# Side-chain substitutions in a minibinder against HypC

The surface our binder covers runs from a helix of the target, across exposed strands, to loops where hydrophobic side chains lie among acidic ones. It belongs to HypC, a bacterial hydrogenase assembly protein.

Here is the target: MCLAIPGKLVAITEELDETFRIGKVSFDGIMKKVNLTMVPEAKAGDYVLVHVGAAIQVVDEAEARETFDLLKKMGELDELTP

We start from this helical minibinder of 93 residues: SSEAERVLERQRRYLGNLSEKFREAMREIRRDLRDRVRRILRKKREGEEEESEEVKKEIEKLRKEYERYIEEMEEDMKEALRNMLEEYLELLQ

Predicted structure:
Amino acid sequence: MCLAIPGKLVAITEELDETFRIGKVSFDGIMKKVNLTMVPEAKAGDYVLVHVGAAIQVVDEAEARETFDLLKKMGELDELTP
Amino acid sequence: SSEAERVLERQRRYLGNLSEKFREAMREIRRDLRDRVRRILRKKREGEEEESEEVKKEIEKLRKEYERYIEEMEEDMKEALRNMLEEYLELLQ
Repeated sequence: MCLAIPGKLVAITEELDETFRIGKVSFDGIMKKVNLTMVPEAKAGDYVLVHVGAAIQVVDEAEARETFDLLKKMGELDELTP
Repeated sequence: SSEAERVLERQRRYLGNLSEKFREAMREIRRDLRDRVRRILRKKREGEEEESEEVKKEIEKLRKEYERYIEEMEEDMKEALRNMLEEYLELLQ
């Protein structure tokens, strides 16, 4: 099952234009490159839900923390391992 | 348990509108690609020999930039984008 996992957008690392952006997202310290095309409103410091390498939604910090904690309790964060 | 059910319900909400987000993203990408191809076609029609070499460089740059983004995209979007990119690049030949 592919899940939507929240992480913090640390930096926008590639930006062809306003449409094509790639960012570095931290999942409790684990860094992943994430496609930001579906969240044009996202900026550094925001929390995003990531599904199969792409950010699908911006969420606030409280929702991100709650969602992450729930996934952690259920043992559903294994896909974050390097 | 109620914790597991809460996780599943939250995931269902997050993923429930994914197809619409993909369609919106694909529309924006198509518009951007169309605009870039139109600019290249305009240069090609106006071209002197030096501009023809510049046109070749711009086509190569366009291909490389889109291929880089395709590699970072979700699998279903990858296939759609590759097909769209190839269709538009054929207009430049």

Every structure and outcome we discuss comes from computation, not measurement. Each step changes the best design so far, which we call the parent sequence, and is compared with it.

## Y69M

We begin in the binder's second helix with Y69M, and the variant ranks lower. The tyrosine lies against target L16, F20 and I22 and hydrogen-bonds to the backbone of L16. With methionine, the binder cannot be placed reliably. A flexible, nonpolar chain is probably a poor replacement for a broad ring with a hydroxyl.

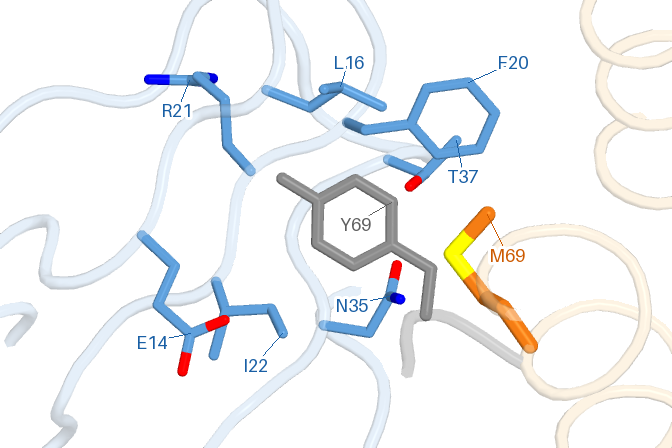
Y69M overlaid on the parent's pose, with the old side chain gray, the new one orange, and target residues including L16, F20 and I22 blue. Dashes in these pictures mark polar contacts in a single prediction; the description keeps to bonds found in a majority of the models.

## K21I

In the first helix, K21I is computed to be unfavorable. The lysine touches target I56 and donates a hydrogen bond to its backbone. An isoleucine side chain cannot make that bond, which may be why the variant's position on the target is uncertain.

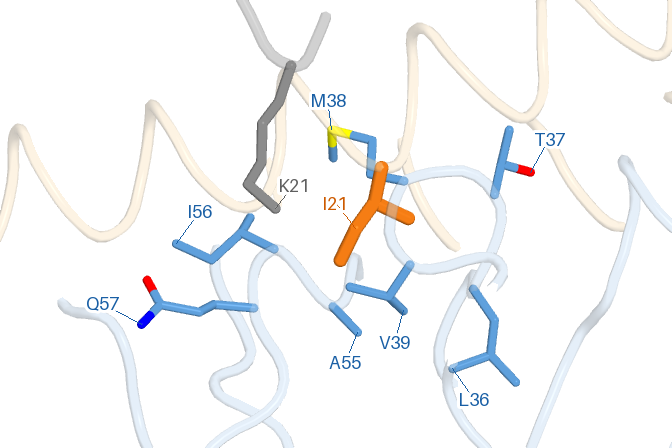
K21I overlaid on the parent's pose, near target M38, I56 and Q57.

## I29A

The calculation disfavors I29A, further along the same helix. Isoleucine rests on target F20 and T37, and alanine likely leaves a gap there, although we have no dependable model of the resulting complex.

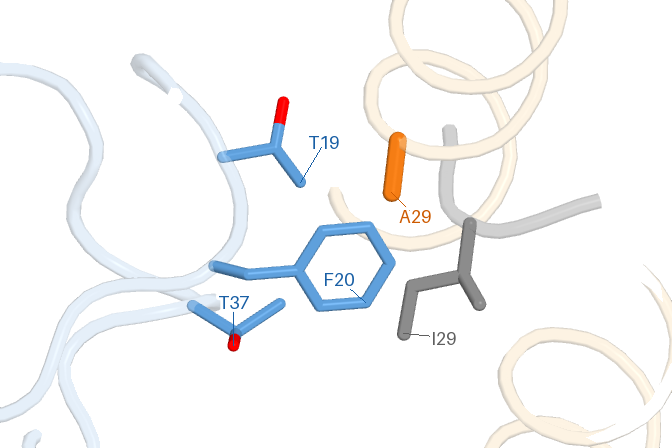
I29A beside target T19, F20 and T37.

## Y66L and M73I

This step pairs Y66L with M73I, and the modelled interface deteriorates. Both original residues contact target F20, and binder M73, in the loop after the second helix, also reaches target N35 and T37. No trustworthy binding arrangement emerges. Packing around F20 may suffer, but we cannot blame either substitution alone.

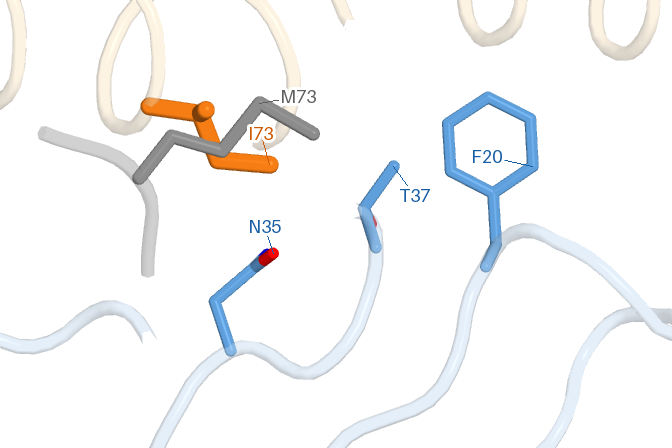
M73I with target F20, N35 and T37.

## E87D

Shortening an acidic side chain in the third helix, E87D, lowers the ranking. The glutamate has no lasting contact with the target, yet the variant's placement becomes doubtful. The contacts do not explain this.

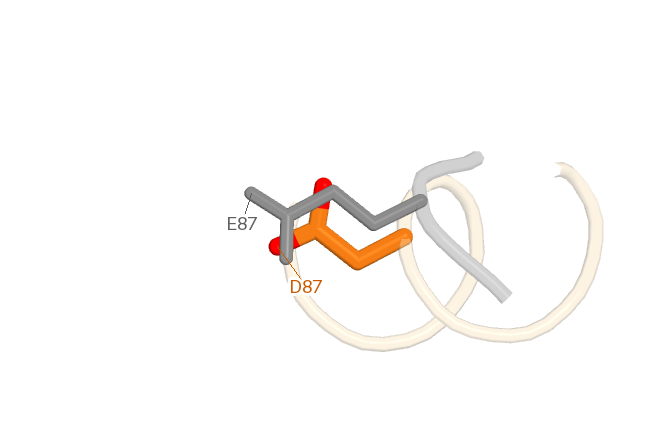
E87D, with no target residue close enough to draw.

## Y69Q

Back in the second helix, Y69Q is predicted to destabilize the complex. Glutamine can form hydrogen bonds, but it has no ring to cover target L16, F20 and I22, and the binder finds no convincing pose. Hydrogen-bonding ability alone seems insufficient here.

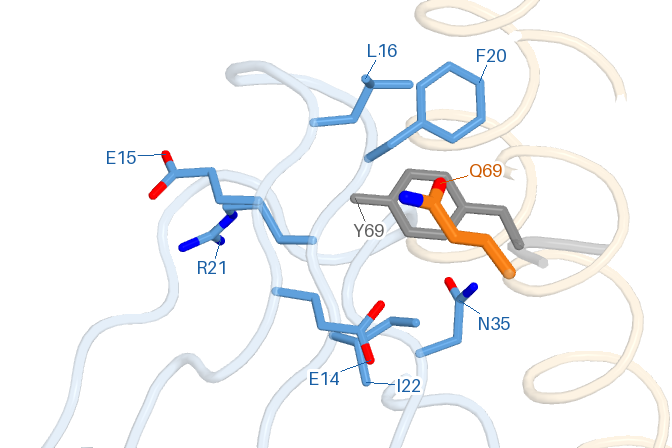
Y69Q superimposed on the parent's pose, near target L16, F20 and I22.

## Y69E

Y69E also ranks below the parent sequence, again without a reliable pose. Glutamate would bring a charge to a hydrophobic patch bordered by acids. Since nonpolar, polar and charged replacements all fall short, the likely common cause is losing the tyrosine's particular fit.

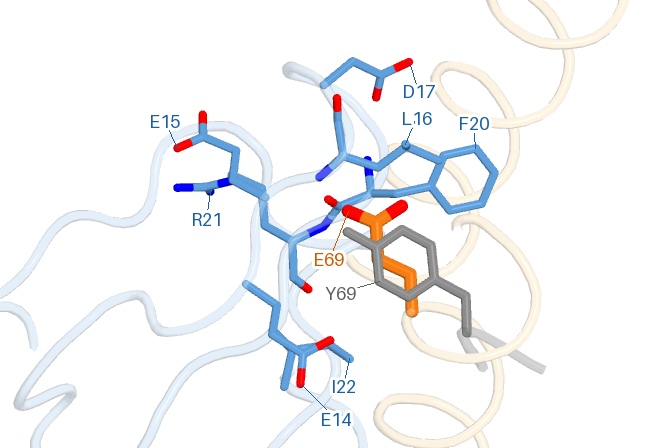
Y69E superimposed on the parent's pose, near target E14, L16, D17 and F20.

## L15S

With L15S in the first helix, the modelled interface deteriorates. Leucine leans on the ring of target H51. Small, polar serine presumably gives up that packing, though the variant's geometry is too uncertain to tell. Our parent sequence is still the starting design.

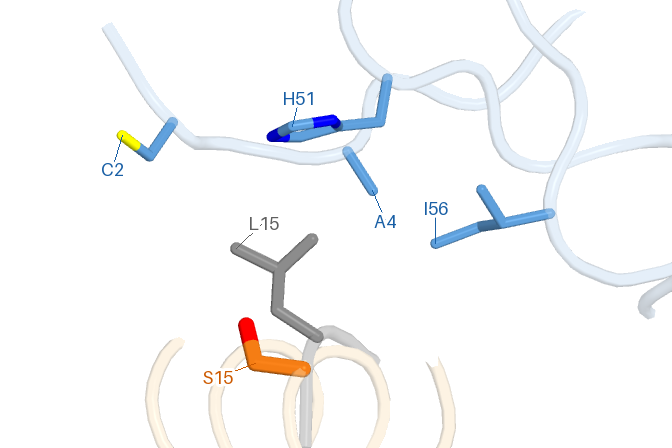
L15S among target C2, A4, H51 and I56.

## F22E and D35R

Together, F22E and D35R in the first helix rank higher. The phenylalanine only grazes target M38, whereas glutamate packs against it, plausibly through its methylene groups. Binder position 35 has no persistent contact before or after.

Elsewhere, binder R13 gains a salt bridge to target E63, binder I29 reaches target T19, and the backbone of binder E72 hydrogen-bonds to target N35, while binder E74 leaves target V52. We cannot divide the credit, and both substitutions enter the parent sequence.

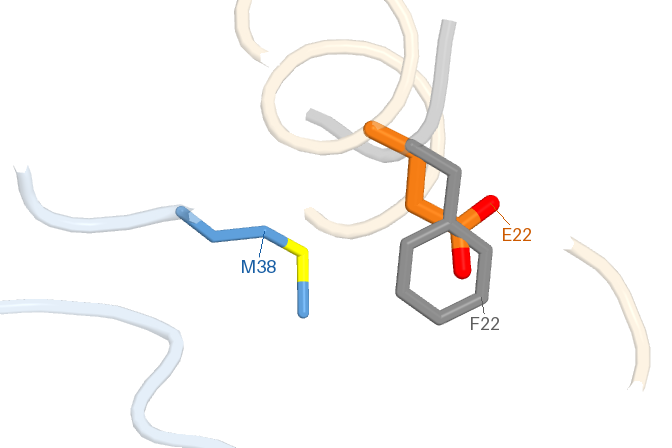
F22E next to target M38.

## I29V

Trimming one carbon with I29V is computed to be unfavorable. Isoleucine now spans target T19, F20 and T37, but valine keeps only F20. Binder M73 also loses target F20, and new contacts from binder Y69 apparently do not compensate. Taken with alanine, this suggests that the site needs isoleucine's reach.

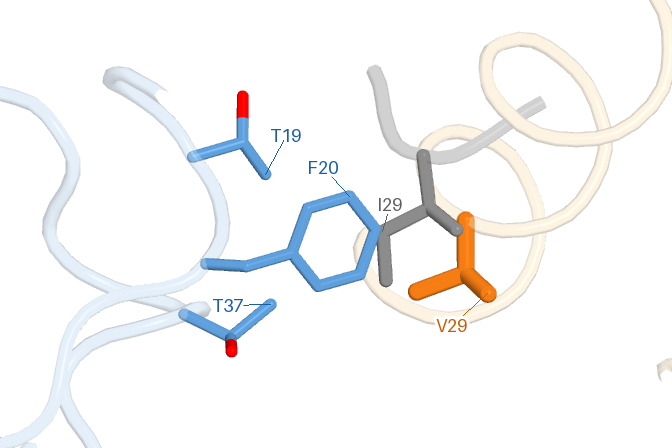
I29V facing target T19, F20 and T37.

## L8W

L8W, early in the first helix, leaves the ranking about level. Leucine makes no consistent contact, while tryptophan reaches target L3, M74 and E76. So added contact need not improve predicted binding, and we keep the leucine.

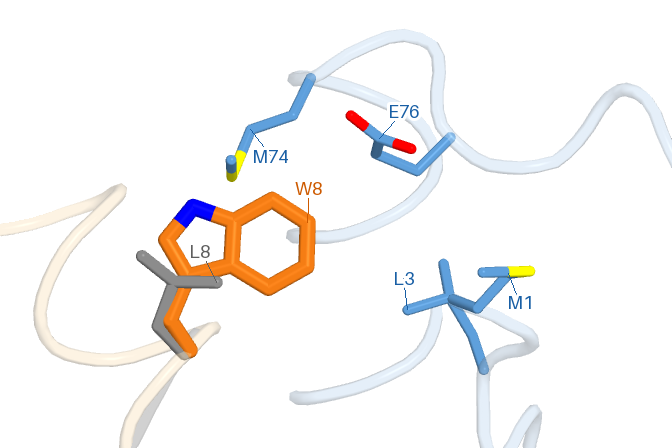
L8W with target M1, L3, M74 and E76.

## E28R

The modelled interface improves greatly with E28R, a charge reversal in the first helix. Glutamate merely brushes target T19. Arginine lies along T19 and P40 and hydrogen-bonds to the backbone of target T37, so its length and its donor groups probably both matter.

Nearby, binder R31 gains a salt bridge with target E18, and binder D32 bonds to the backbone of target T19, though it also approaches the like charge of E18. We carry E28R forward.

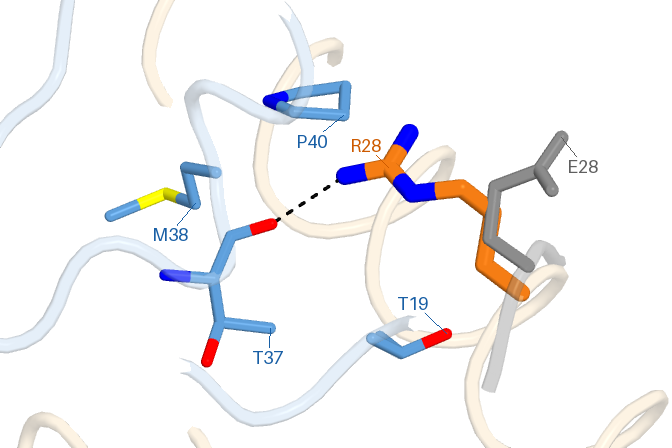
E28R alongside target T19, T37, M38 and P40.

## Q11M and D32K

The pair Q11M and D32K, both in the first helix, is disfavored by the calculation. Methionine keeps glutamine's packing on target L3 and A4 and adds M1, but loses the hydrogen bond to the A4 backbone. Lysine turns the like-charge encounter with target E18 into a salt bridge, but gives up aspartate's hydrogen bonds to target T19.

Binder R31 and R36 also lose their salt bridges. The lost polar contacts may outweigh the gains, though neither substitution is tested alone.

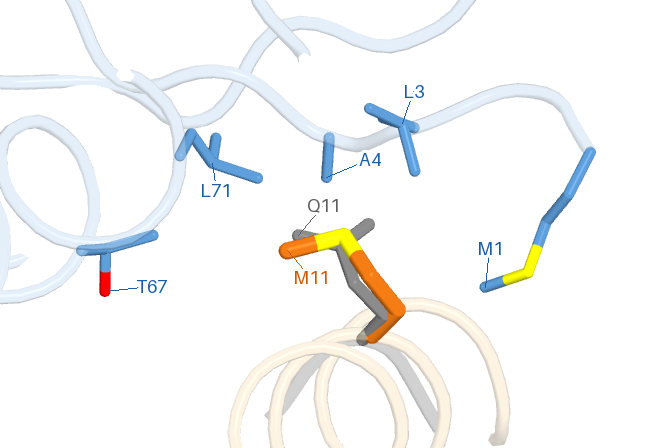
Q11M near target M1, L3 and A4.

## K21L and R28H

Combining K21L with R28H is predicted to destabilize the complex. Leucine still touches target I56 and histidine still touches target T19, but the hydrogen bonds to the target backbone at I56 and T37 disappear, as does packing on P40. Binder L18 also loses target I56. Either substitution, or both, could be responsible.

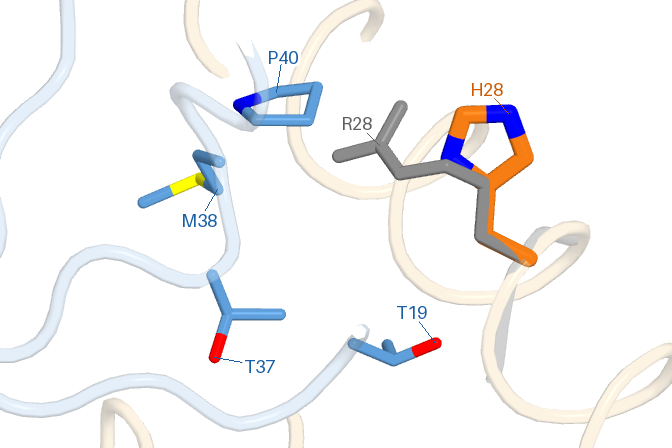
R28H with target T19, T37, M38 and P40.

## R28Y

R28Y on its own ranks far lower. Tyrosine retains target P40 but loses T19 and the bond to the T37 backbone, and binder I29 and D32 each lose a contact with T19. A rigid ring seemingly cannot follow these target loops as arginine does.

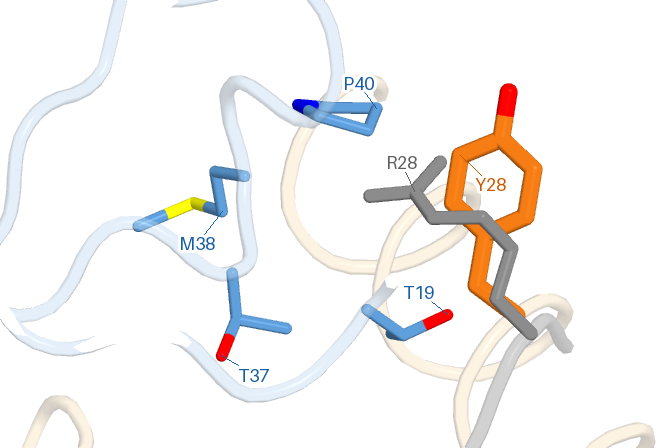
R28Y beside target T19, T37, M38 and P40.

## E74M

The calculation favors E74M, in the loop after the binder's second helix. Glutamate touches target A54, while methionine covers both A54 and M38, a nonpolar patch that plausibly prefers an uncharged partner. Binder K21 and E22 settle against M38 too.

The gain comes even though binder K21 lets go of target I56, hydrogen bond included, and binder I29 leaves target T37. E74M joins the parent sequence.

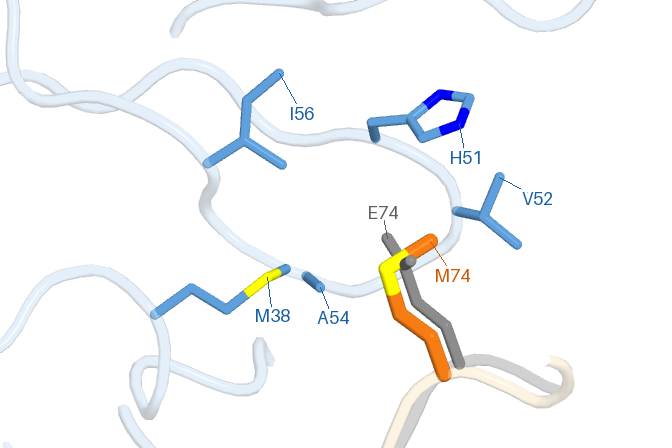
E74M among target M38, H51, V52, A54 and I56.

## L89I

In the third helix, L89I is computed to be roughly neutral. Neither isomer holds a contact with the target, which fits that result, and the parent sequence stays as it is.

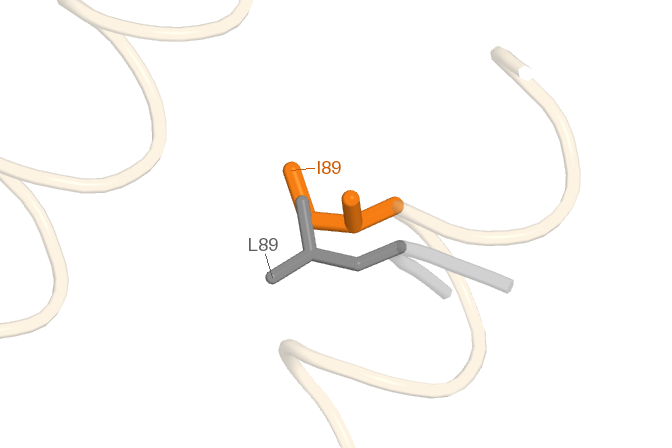
L89I, with no target residue within drawing range.

## E65Y

E65Y, in the second helix, comes out unfavorable in the calculation. Either side chain packs on target L16, so the ring finds no new partner. Binder R10 and R13 gain contacts with the target helix, but binder K21, D32 and Y66 lose target M38, D17 and L16, respectively. The bulkier residue may shift how the binder sits.

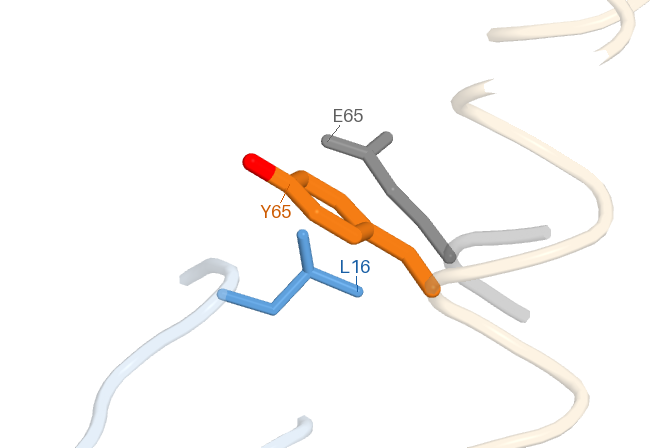
E65Y against target L16.

## E67Y

The ranking hardly moves with E67Y, on the same helix. Neither residue engages the target steadily. Binder Y69 gains a hydrogen bond to target E14 without evident benefit, and the substitution is not kept.

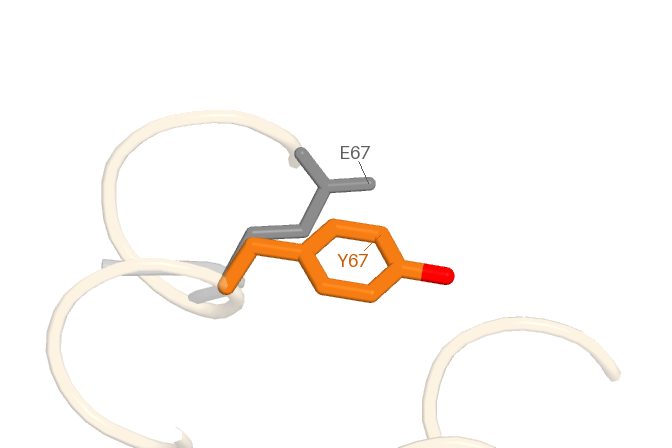
E67Y, with no target residue near enough to show.

## The design with F22E, E28R, D35R and E74M

The best design overall carries these substitutions, ranks far above the start, and has a confidently predicted interface.

Its sequence is: SSEAERVLERQRRYLGNLSEKEREAMRRIRRDLRRRVRRILRKKREGEEEESEEVKKEIEKLRKEYERYIEEMMEDMKEALRNMLEEYLELLQ

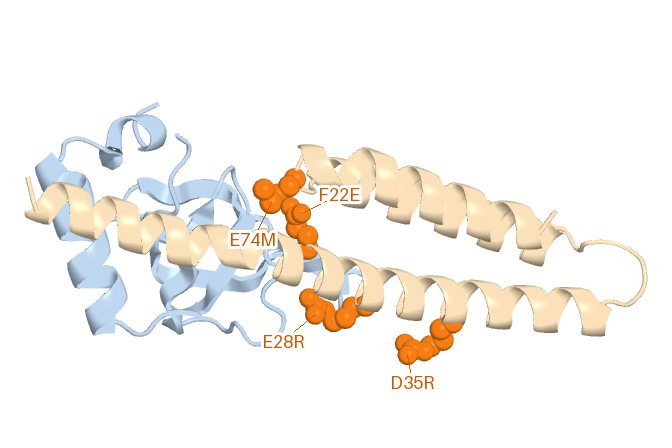
The whole complex, with HypC pale blue, the binder pale orange, and the side chains changed by F22E, E28R, D35R and E74M as orange spheres.

So what does HypC want from a binder? Around target L16, F20 and I22, the predictions favor substantial hydrophobic and aromatic side chains: tyrosine at binder position 69, isoleucine at 29, and Y66 and M73, which we see tested only together. Against target M38 and A54 they favor methionine at 74, with E22 nearby supported only in company with R35. Against target H51 they prefer leucine to serine at 15.

Among polar residues, the clearest preference is for arginine at binder position 28, long enough to pack on target P40 and bond to the T37 backbone. Keeping the hydrogen-bonding binder residues Q11 and D32 is also favored, as a pair.

The predictions argue against shrinking binder I29, replacing Y69, putting isoleucine at 21, or placing tyrosine at 28 or 65. Extra bulk at 8 or 67 brings no clear computed gain, and even a conservative change away from the interface, such as E87D, can carry a predicted cost.